User: An isoleucine on a strand offers both its backbone and its side chain at this site on an Acetobacter O-methyltransferase. How does my 69-residue minibinder sit there?

Target: MAENYVYSNDWFVSNEPVWNQIITNLKPEKILEIGSYEGRSTCFAIDCASQHKDIEVYCVDTWEGGVEHKNQNINMTSVEERFDSNVNISIKKSKNKVSMHKSKGTSDFLLAHLITSVGKNYFDMIYVDGSHQAHDVLMDAVMSFKLLKPGGVLIFDDYLWRESVNEEANPLKTPKIAIDAFLNIFSQKMHILQAPLAQIYTVKISD

Starting binder: MTVNETRLKLMDIFYGALYAIRAPEQAEDLLEGFAREALRQGVSPQDIEDFIAINRPYLKREGAKRAAQ

A model of the two together, with the target as the first chain:
């Protein structure tokens, strides 16, 4: 049987060159993803990182959809099924061990659980791609910073995301105001990398 | 101005260009406005040029997407 990934969009594809460069240099062993959807970024990270060593991958998602997914009537059961199938393809083809830790739930609960279970400074690489609501993004950013090792990479998706290009965006329903606040407050503790938008790439310097 | 402060300023000003673009042909005019505002805020010409070089293709792609809608 052909082992084919099934994705409904290609929004991530333009980020692959930067991700490949980061993963090749960092060779992350412990990876956290907040917001996995169909697993396109998940599988790319697995395929790139597991070439170098055994890895642990943690994925946190409700698979219930955010406001934008519900407004579009997207079938989230199908999305989760594609995530599971796609990730299994990447795990099976990997020559190194991939330990997958999938958690269904909201990031507030699951990140708090992670801090108590694996501790601070555990991950080499964290990708924040969950809710677009500013208060959720801010919480995800601060908790991710705690979970990330010094020298680790923290990536934000959706910095420029808006629900509609034709309407004034409510800043509280967008990631930008939260990411800006985080980057300004933590500016002495991390380094913002020069890379193409729309993702923001940072390196943690210190606690 | 630190490197992080410079990047934050450039990202914030660039958001305006991304918000405004409706066709790829507008990219150079929008980048000119971006550069003027970045200079006004004290960003060096070199940092502005570097940022534009990296992000011009992205701005044009966004313009093309919106023109096709």
């Amino acid at each position: 049987m052909a082992e084919n990934y099934v994705y409904s969009n290609d929004w991530f594809v333009s980020n692959e060159p930067v991700w490949n460069q980061i993963i090749t240099n960092l060779k992350p062993e412990k990876i956290l993803e907040i917001g996995s959807y169909e697993g396109r970024s998940t599988c790319f990270a697995i395929d790139c990182a597991s070439q170098h060593k055994d890895i642990e991958v943690y994925c946190v998602d409700t698979w219930e959809g955010g406001v934008e997914h519900k407004n579009q009537n997207i079938n989230m059961t199908s999305v989760e099924e594609r995530f599971d199938s796609n990730v299994n393809i990447s795990i099976k083809k990997s020559k190194n061990k991939v330990s997958m830790h999938k958690s269904k739930g909201t990031s507030d609960f699951l990140l708090a659980h992670l801090i108590t279970s694996v501790g601070k400074n555990y991950f080499d690489m964290i990708y924040v791609d969950g809710s677009h609501q500013a208060h959720d993004v801010l919480m995800d950013a601060v908790m991710s910073f705690k979970l990330l090792k010094p020298g680790g990479v923290l990536i934000f998706d959706d910095y420029l995301w808006r629900e509609s290009v034709n309407e004034e965006a409510n800043p509280l329903k967008t990631p930008k105001i939260a990411i800006d606040a985080f980057l300004n407050i933590f500016s002495q503790k991390m380094h913002i990398l020069q890379a193409p938008l729309a993702q923001i790439y940072t390196v943690k310097i210190s606690d | 101005m630190t490197v992080n402060e410079t990047r934050l300023k450039l990202m914030d000003i660039f958001y305006g260009a991304l918000y405004a673009i409706r066709a790829p042909e507008q990219a150079e005019d929008l980048l000119e406005g971006f550069a003027r505002e970045a200079l006004r805020q004290g960003v060096s010409p070199q940092d502005i040029e570097d940022f534009i070089a990296i992000n011009r293709p992205y701005l044009k792609r966004e313009g093309a997407k919106r023109a096709a809608q």

Expert: All structures and binding outcomes here come from computation, not experiment. On binder helix 1, N4, R7 and L8 meet that isoleucine, target I192, while Y15 and L18 lie against target L160. Helix 3 covers the target loop from Q194 to A198.

User: What do R7L and M11W do on helix 1?

Expert: This variant is predicted to bind far more weakly than the start. Binder R7 hydrogen-bonds to the target's I192 backbone and to Q194, and M11 rests against target Y159 and I200. Leucine cannot make those bonds and tryptophan may be too bulky, but no reliable placement emerges to show which matters.

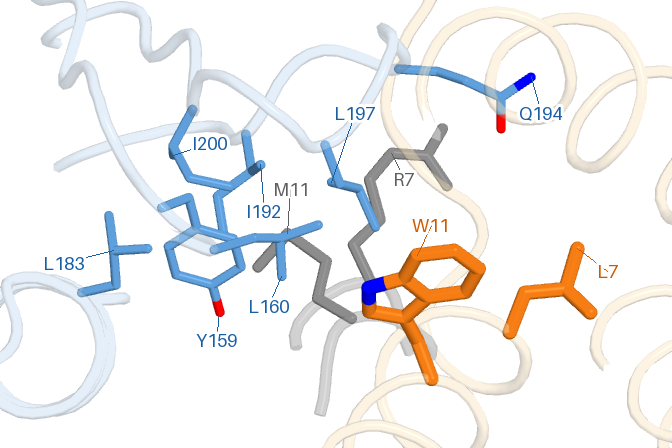
R7L and M11W near target Y159, I192, Q194 and I200, with old side chains gray, new ones orange and target residues blue. Dashes in these pictures mark polar contacts in a single prediction; the text follows the consensus of the predictions, so the two can differ.

User: And Y58H on helix 3?

Expert: Predicted binding is about the same. The tyrosine contacts target L160, L197 and A198, whereas histidine keeps only L160, so a smaller ring seems tolerable. The start remains the current lead.

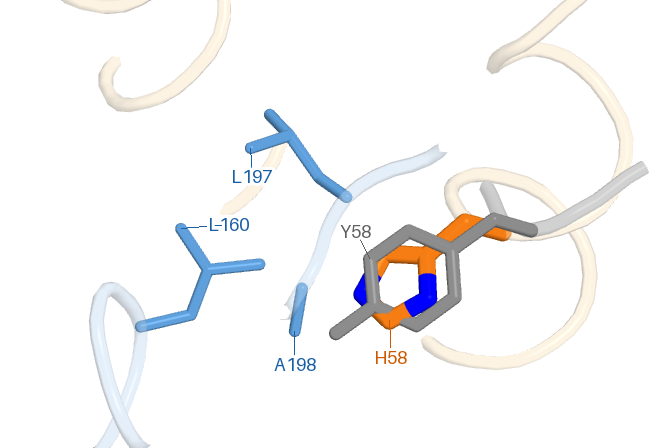
Y58H beside target L160, L197 and A198.

User: What about R7N with L8T?

Expert: The pair is predicted to bind much more weakly. Asparagine retains target I192 but loses Q194. Binder L8 fits against target L183, N184 and I192, while threonine only grazes the latter two. Either shortened side chain could be responsible.

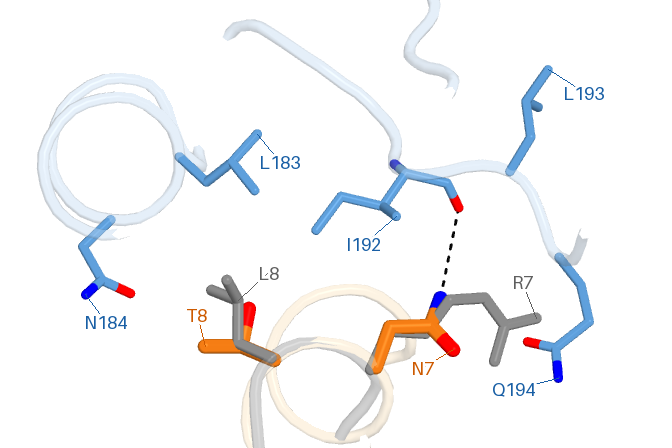
R7N and L8T with target L183, N184, I192 and Q194.

User: How does F51V fare on helix 3?

Expert: It leaves predicted binding essentially unchanged and is not kept. Phenylalanine brushes target L197 and valine brushes Q194, suggesting a peripheral position, although binder Y58 loses contact with target L160.

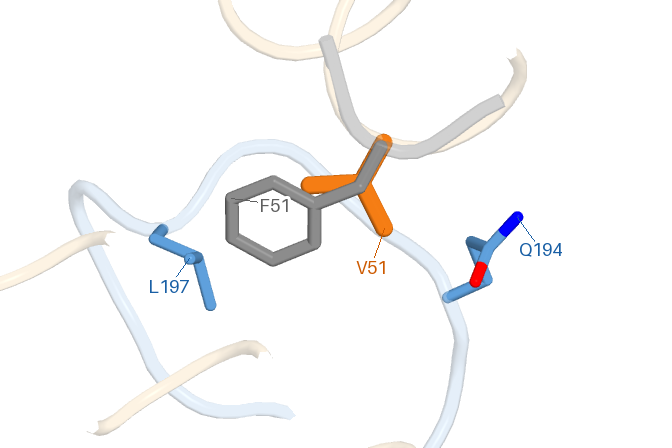
F51V near target Q194 and L197.

User: What happens with I54N and Y58R?

Expert: Together they give a design predicted to bind far more weakly. Binder I54 lies against target Q194 and P196, which asparagine scarcely reaches, and arginine merely skims target L160 and L197. Polar replacements probably suit this largely nonpolar surface poorly, though the trial cannot separate them.

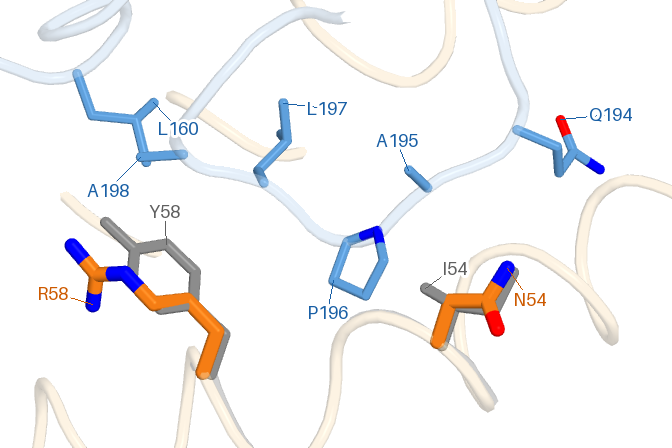
I54N and Y58R with target L160, Q194, P196 and L197.

User: And I54V alone?

Expert: It is predicted to bind about as tightly as the start, which stays the current lead. Valine keeps target P196 and trades Q194 for A195, apparently preserving enough nonpolar contact.

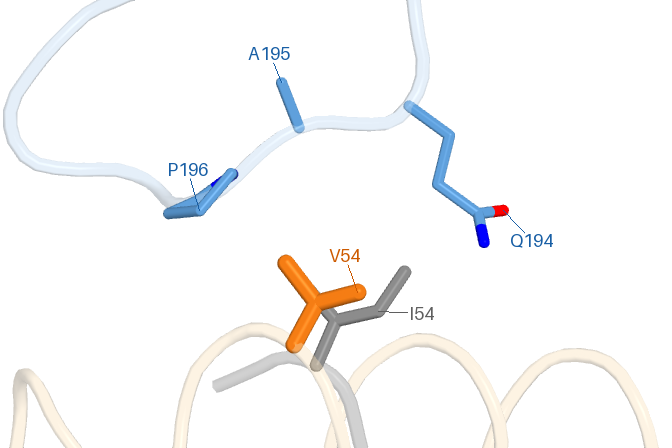
I54V against target Q194, A195 and P196.

User: What does D12L do on helix 1?

Expert: The mutant is predicted to bind more weakly. Aspartate forms a salt bridge with target K176, which leucine hardly contacts. That attraction seems to outweigh any repulsion from nearby target D180.

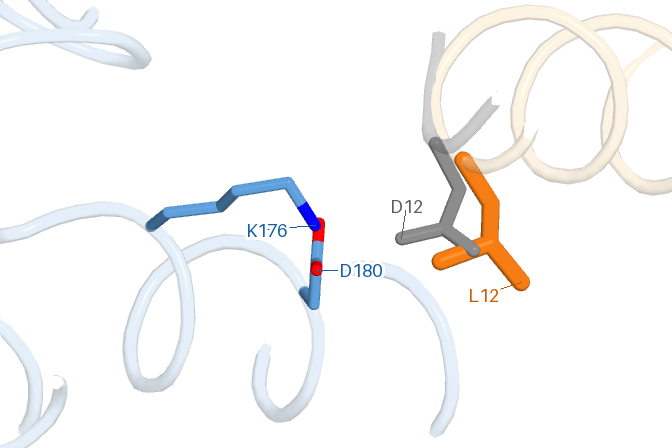
D12L near target K176 and D180.

User: What about L8H with N55Q?

Expert: This design is predicted to bind more tightly and becomes the current lead. Histidine gives up leucine's contact with target I192, but keeps L183 and hydrogen-bonds to D180 and N184. On helix 3, glutamine preserves asparagine's bond to the target L197 backbone and adds one to the A195 backbone. Elsewhere, binder Y19 gains a hydrogen bond to target R162. The added polar pairing may help, but neither mutation is tested alone.

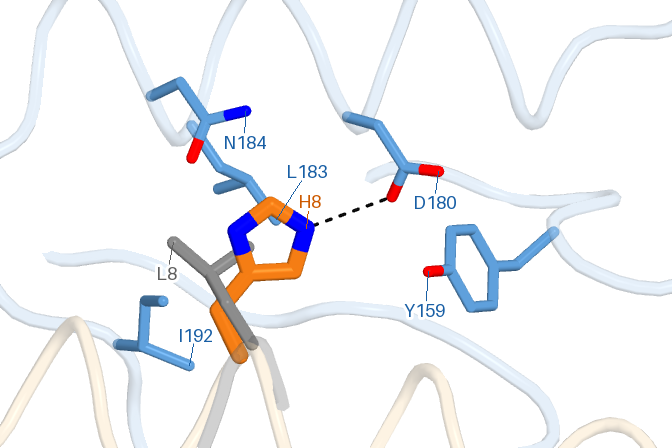
L8H among target D180, L183, N184 and I192.

User: How does Y15E fare on helix 1?

Expert: With glutamate there, the binder is predicted to bind more tightly still, so the mutation is carried forward. It touches target L160 and K176, as tyrosine does, and adds salt bridges to K176 and R162. Matching this basic patch is the likely benefit. Binder Y19 also gains a hydrogen bond to the target L160 backbone, and binder R22 one to target N166.

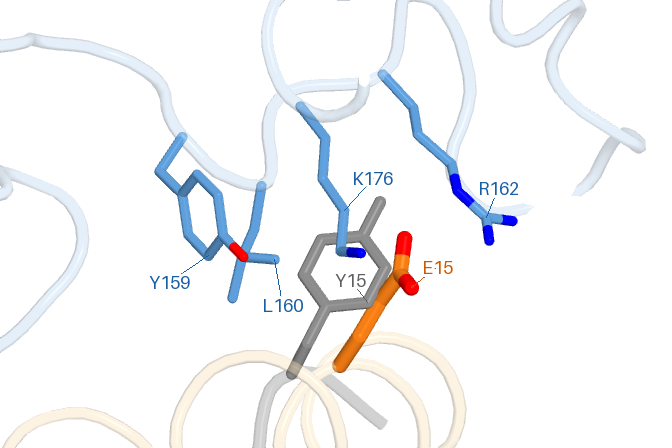
Y15E with target L160, R162 and K176.

User: What does R7N do by itself?

Expert: Compared with the current lead, it is predicted to bind far more weakly. Asparagine hydrogen-bonds to target Q194 but loses arginine's backbone bond and packing at I192. Arginine's reach probably lets it bond to the strand while lying along both residues.

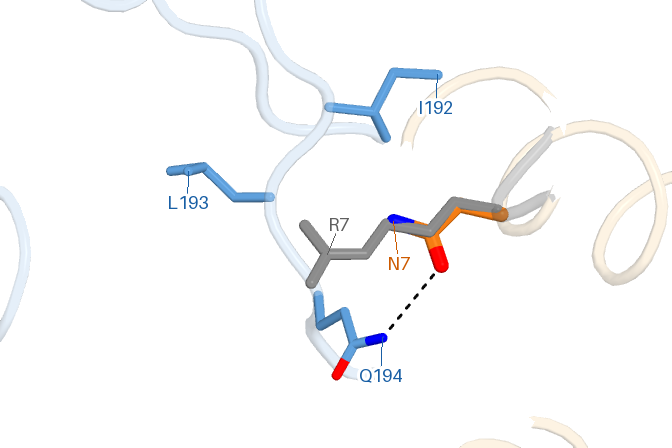
R7N beside target I192, L193 and Q194.

User: And R7T with R66H?

Expert: That combination is predicted to bind more weakly. Threonine touches target I192 and bonds to Q194, but lacks the I192 backbone bond. On helix 3, histidine contacts target V165 just as arginine does. Position 7 is the likelier cause, though it is not isolated, and binder R22 also loses its bond to target N166.

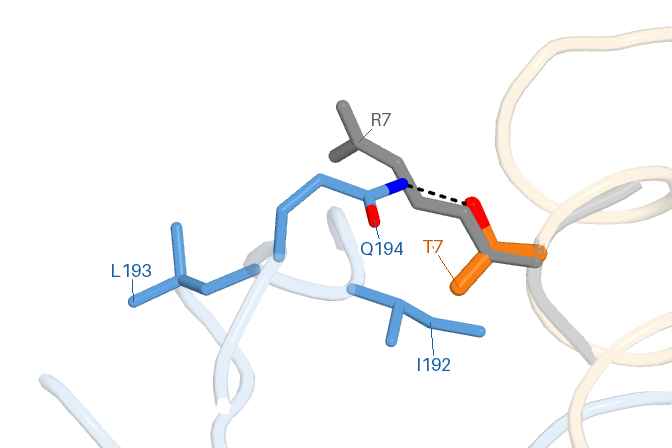
R7T near target I192, L193 and Q194.

User: What happens with H8M?

Expert: Predicted binding holds level, so histidine stays. Methionine replaces the hydrogen bonds to target D180 and N184 with packing against L183, N184 and I192. Those bonds therefore look dispensable, hinting that N55Q contributes to the earlier gain.

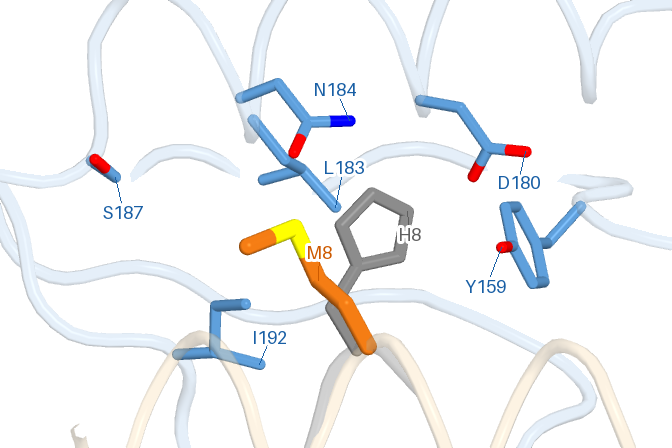
H8M among target D180, L183, N184 and I192.

User: What about N4M and R7V on helix 1?

Expert: The result is predicted to bind much more weakly. Binder N4 hydrogen-bonds to the target backbone at S187, M190 and I192, and R7 does so at I192. Nonpolar side chains cannot replace those bonds, but without a dependable structure the loss cannot be assigned to either mutation.

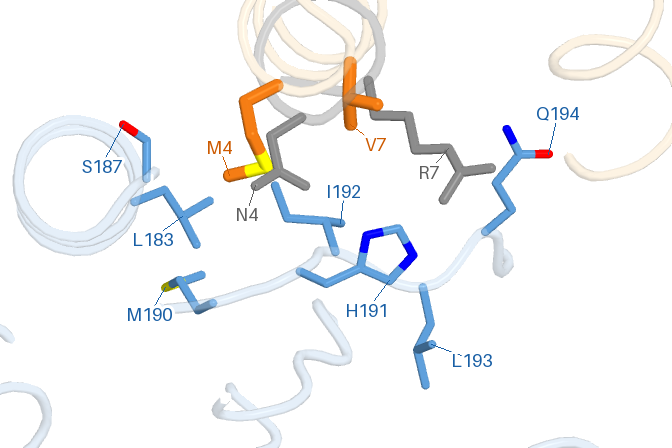
N4M and R7V with target S187, M190, I192 and Q194.

User: How does L18F fare, further along that helix?

Expert: It is predicted to bind more tightly, making it the current lead. Both side chains contact target L160, so that alone does not explain the gain. The ring may shift its neighbours: binder M11, F14 and Y58 gain target Y159, L160 and P196 respectively, although binder E15 and Y19 lose their polar links to target R162.

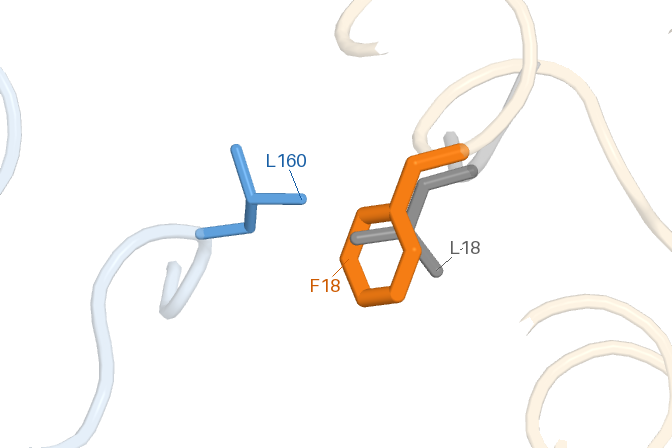
L18F against target L160.

User: And Y19I with R22K?

Expert: Little changes in predicted binding, and neither mutation is kept. Isoleucine still touches target R162 but loses tyrosine's packing and backbone bond at L160. In the binder loop, R22 only skims target V165 and N166, and lysine finds no lasting partner. Both positions appear tolerant.

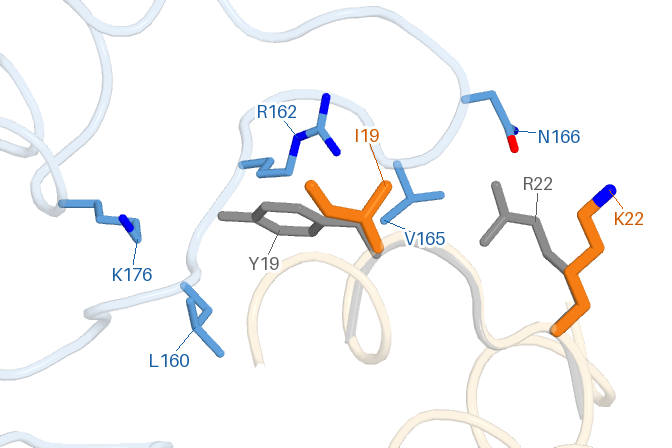
Y19I and R22K near target L160, R162, V165 and N166.

User: Which design is best overall?

Expert: The one carrying L8H, Y15E, L18F and N55Q, which is predicted to bind far more tightly than the start.

Final binder: MTVNETRHKLMDIFEGAFYAIRAPEQAEDLLEGFAREALRQGVSPQDIEDFIAIQRPYLKREGAKRAAQ

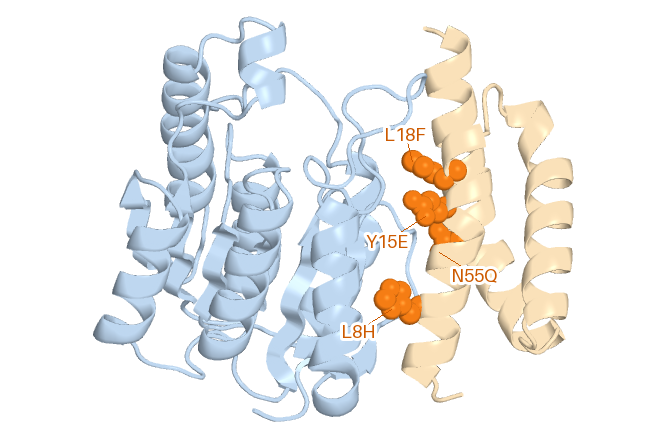
The final complex, with the target pale blue, the binder pale orange and side chains that differ from the start as orange spheres.

User: What does this target want from a binder?

Expert: The predictions favor side chains that hydrogen-bond to its exposed backbone: binder N4 and especially R7 at target I192, and Q55 at target A195 and L197. They also favor acidic residues at binder positions 12 and 15, facing target K176.

Nonpolar packing fills out the modelled interface, with binder M11 against target Y159 and I200, F14 and F18 against target L160, and I54 and Y58 on the loop around target P196. Binder position 8 accepts histidine or methionine, 54 accepts valine, and 58 accepts histidine.

They weigh against shortening R7 or making position 12 nonpolar. On the evidence of paired mutations only, also avoid methionine at 4, threonine at 8, tryptophan at 11, and asparagine at 54 together with arginine at 58.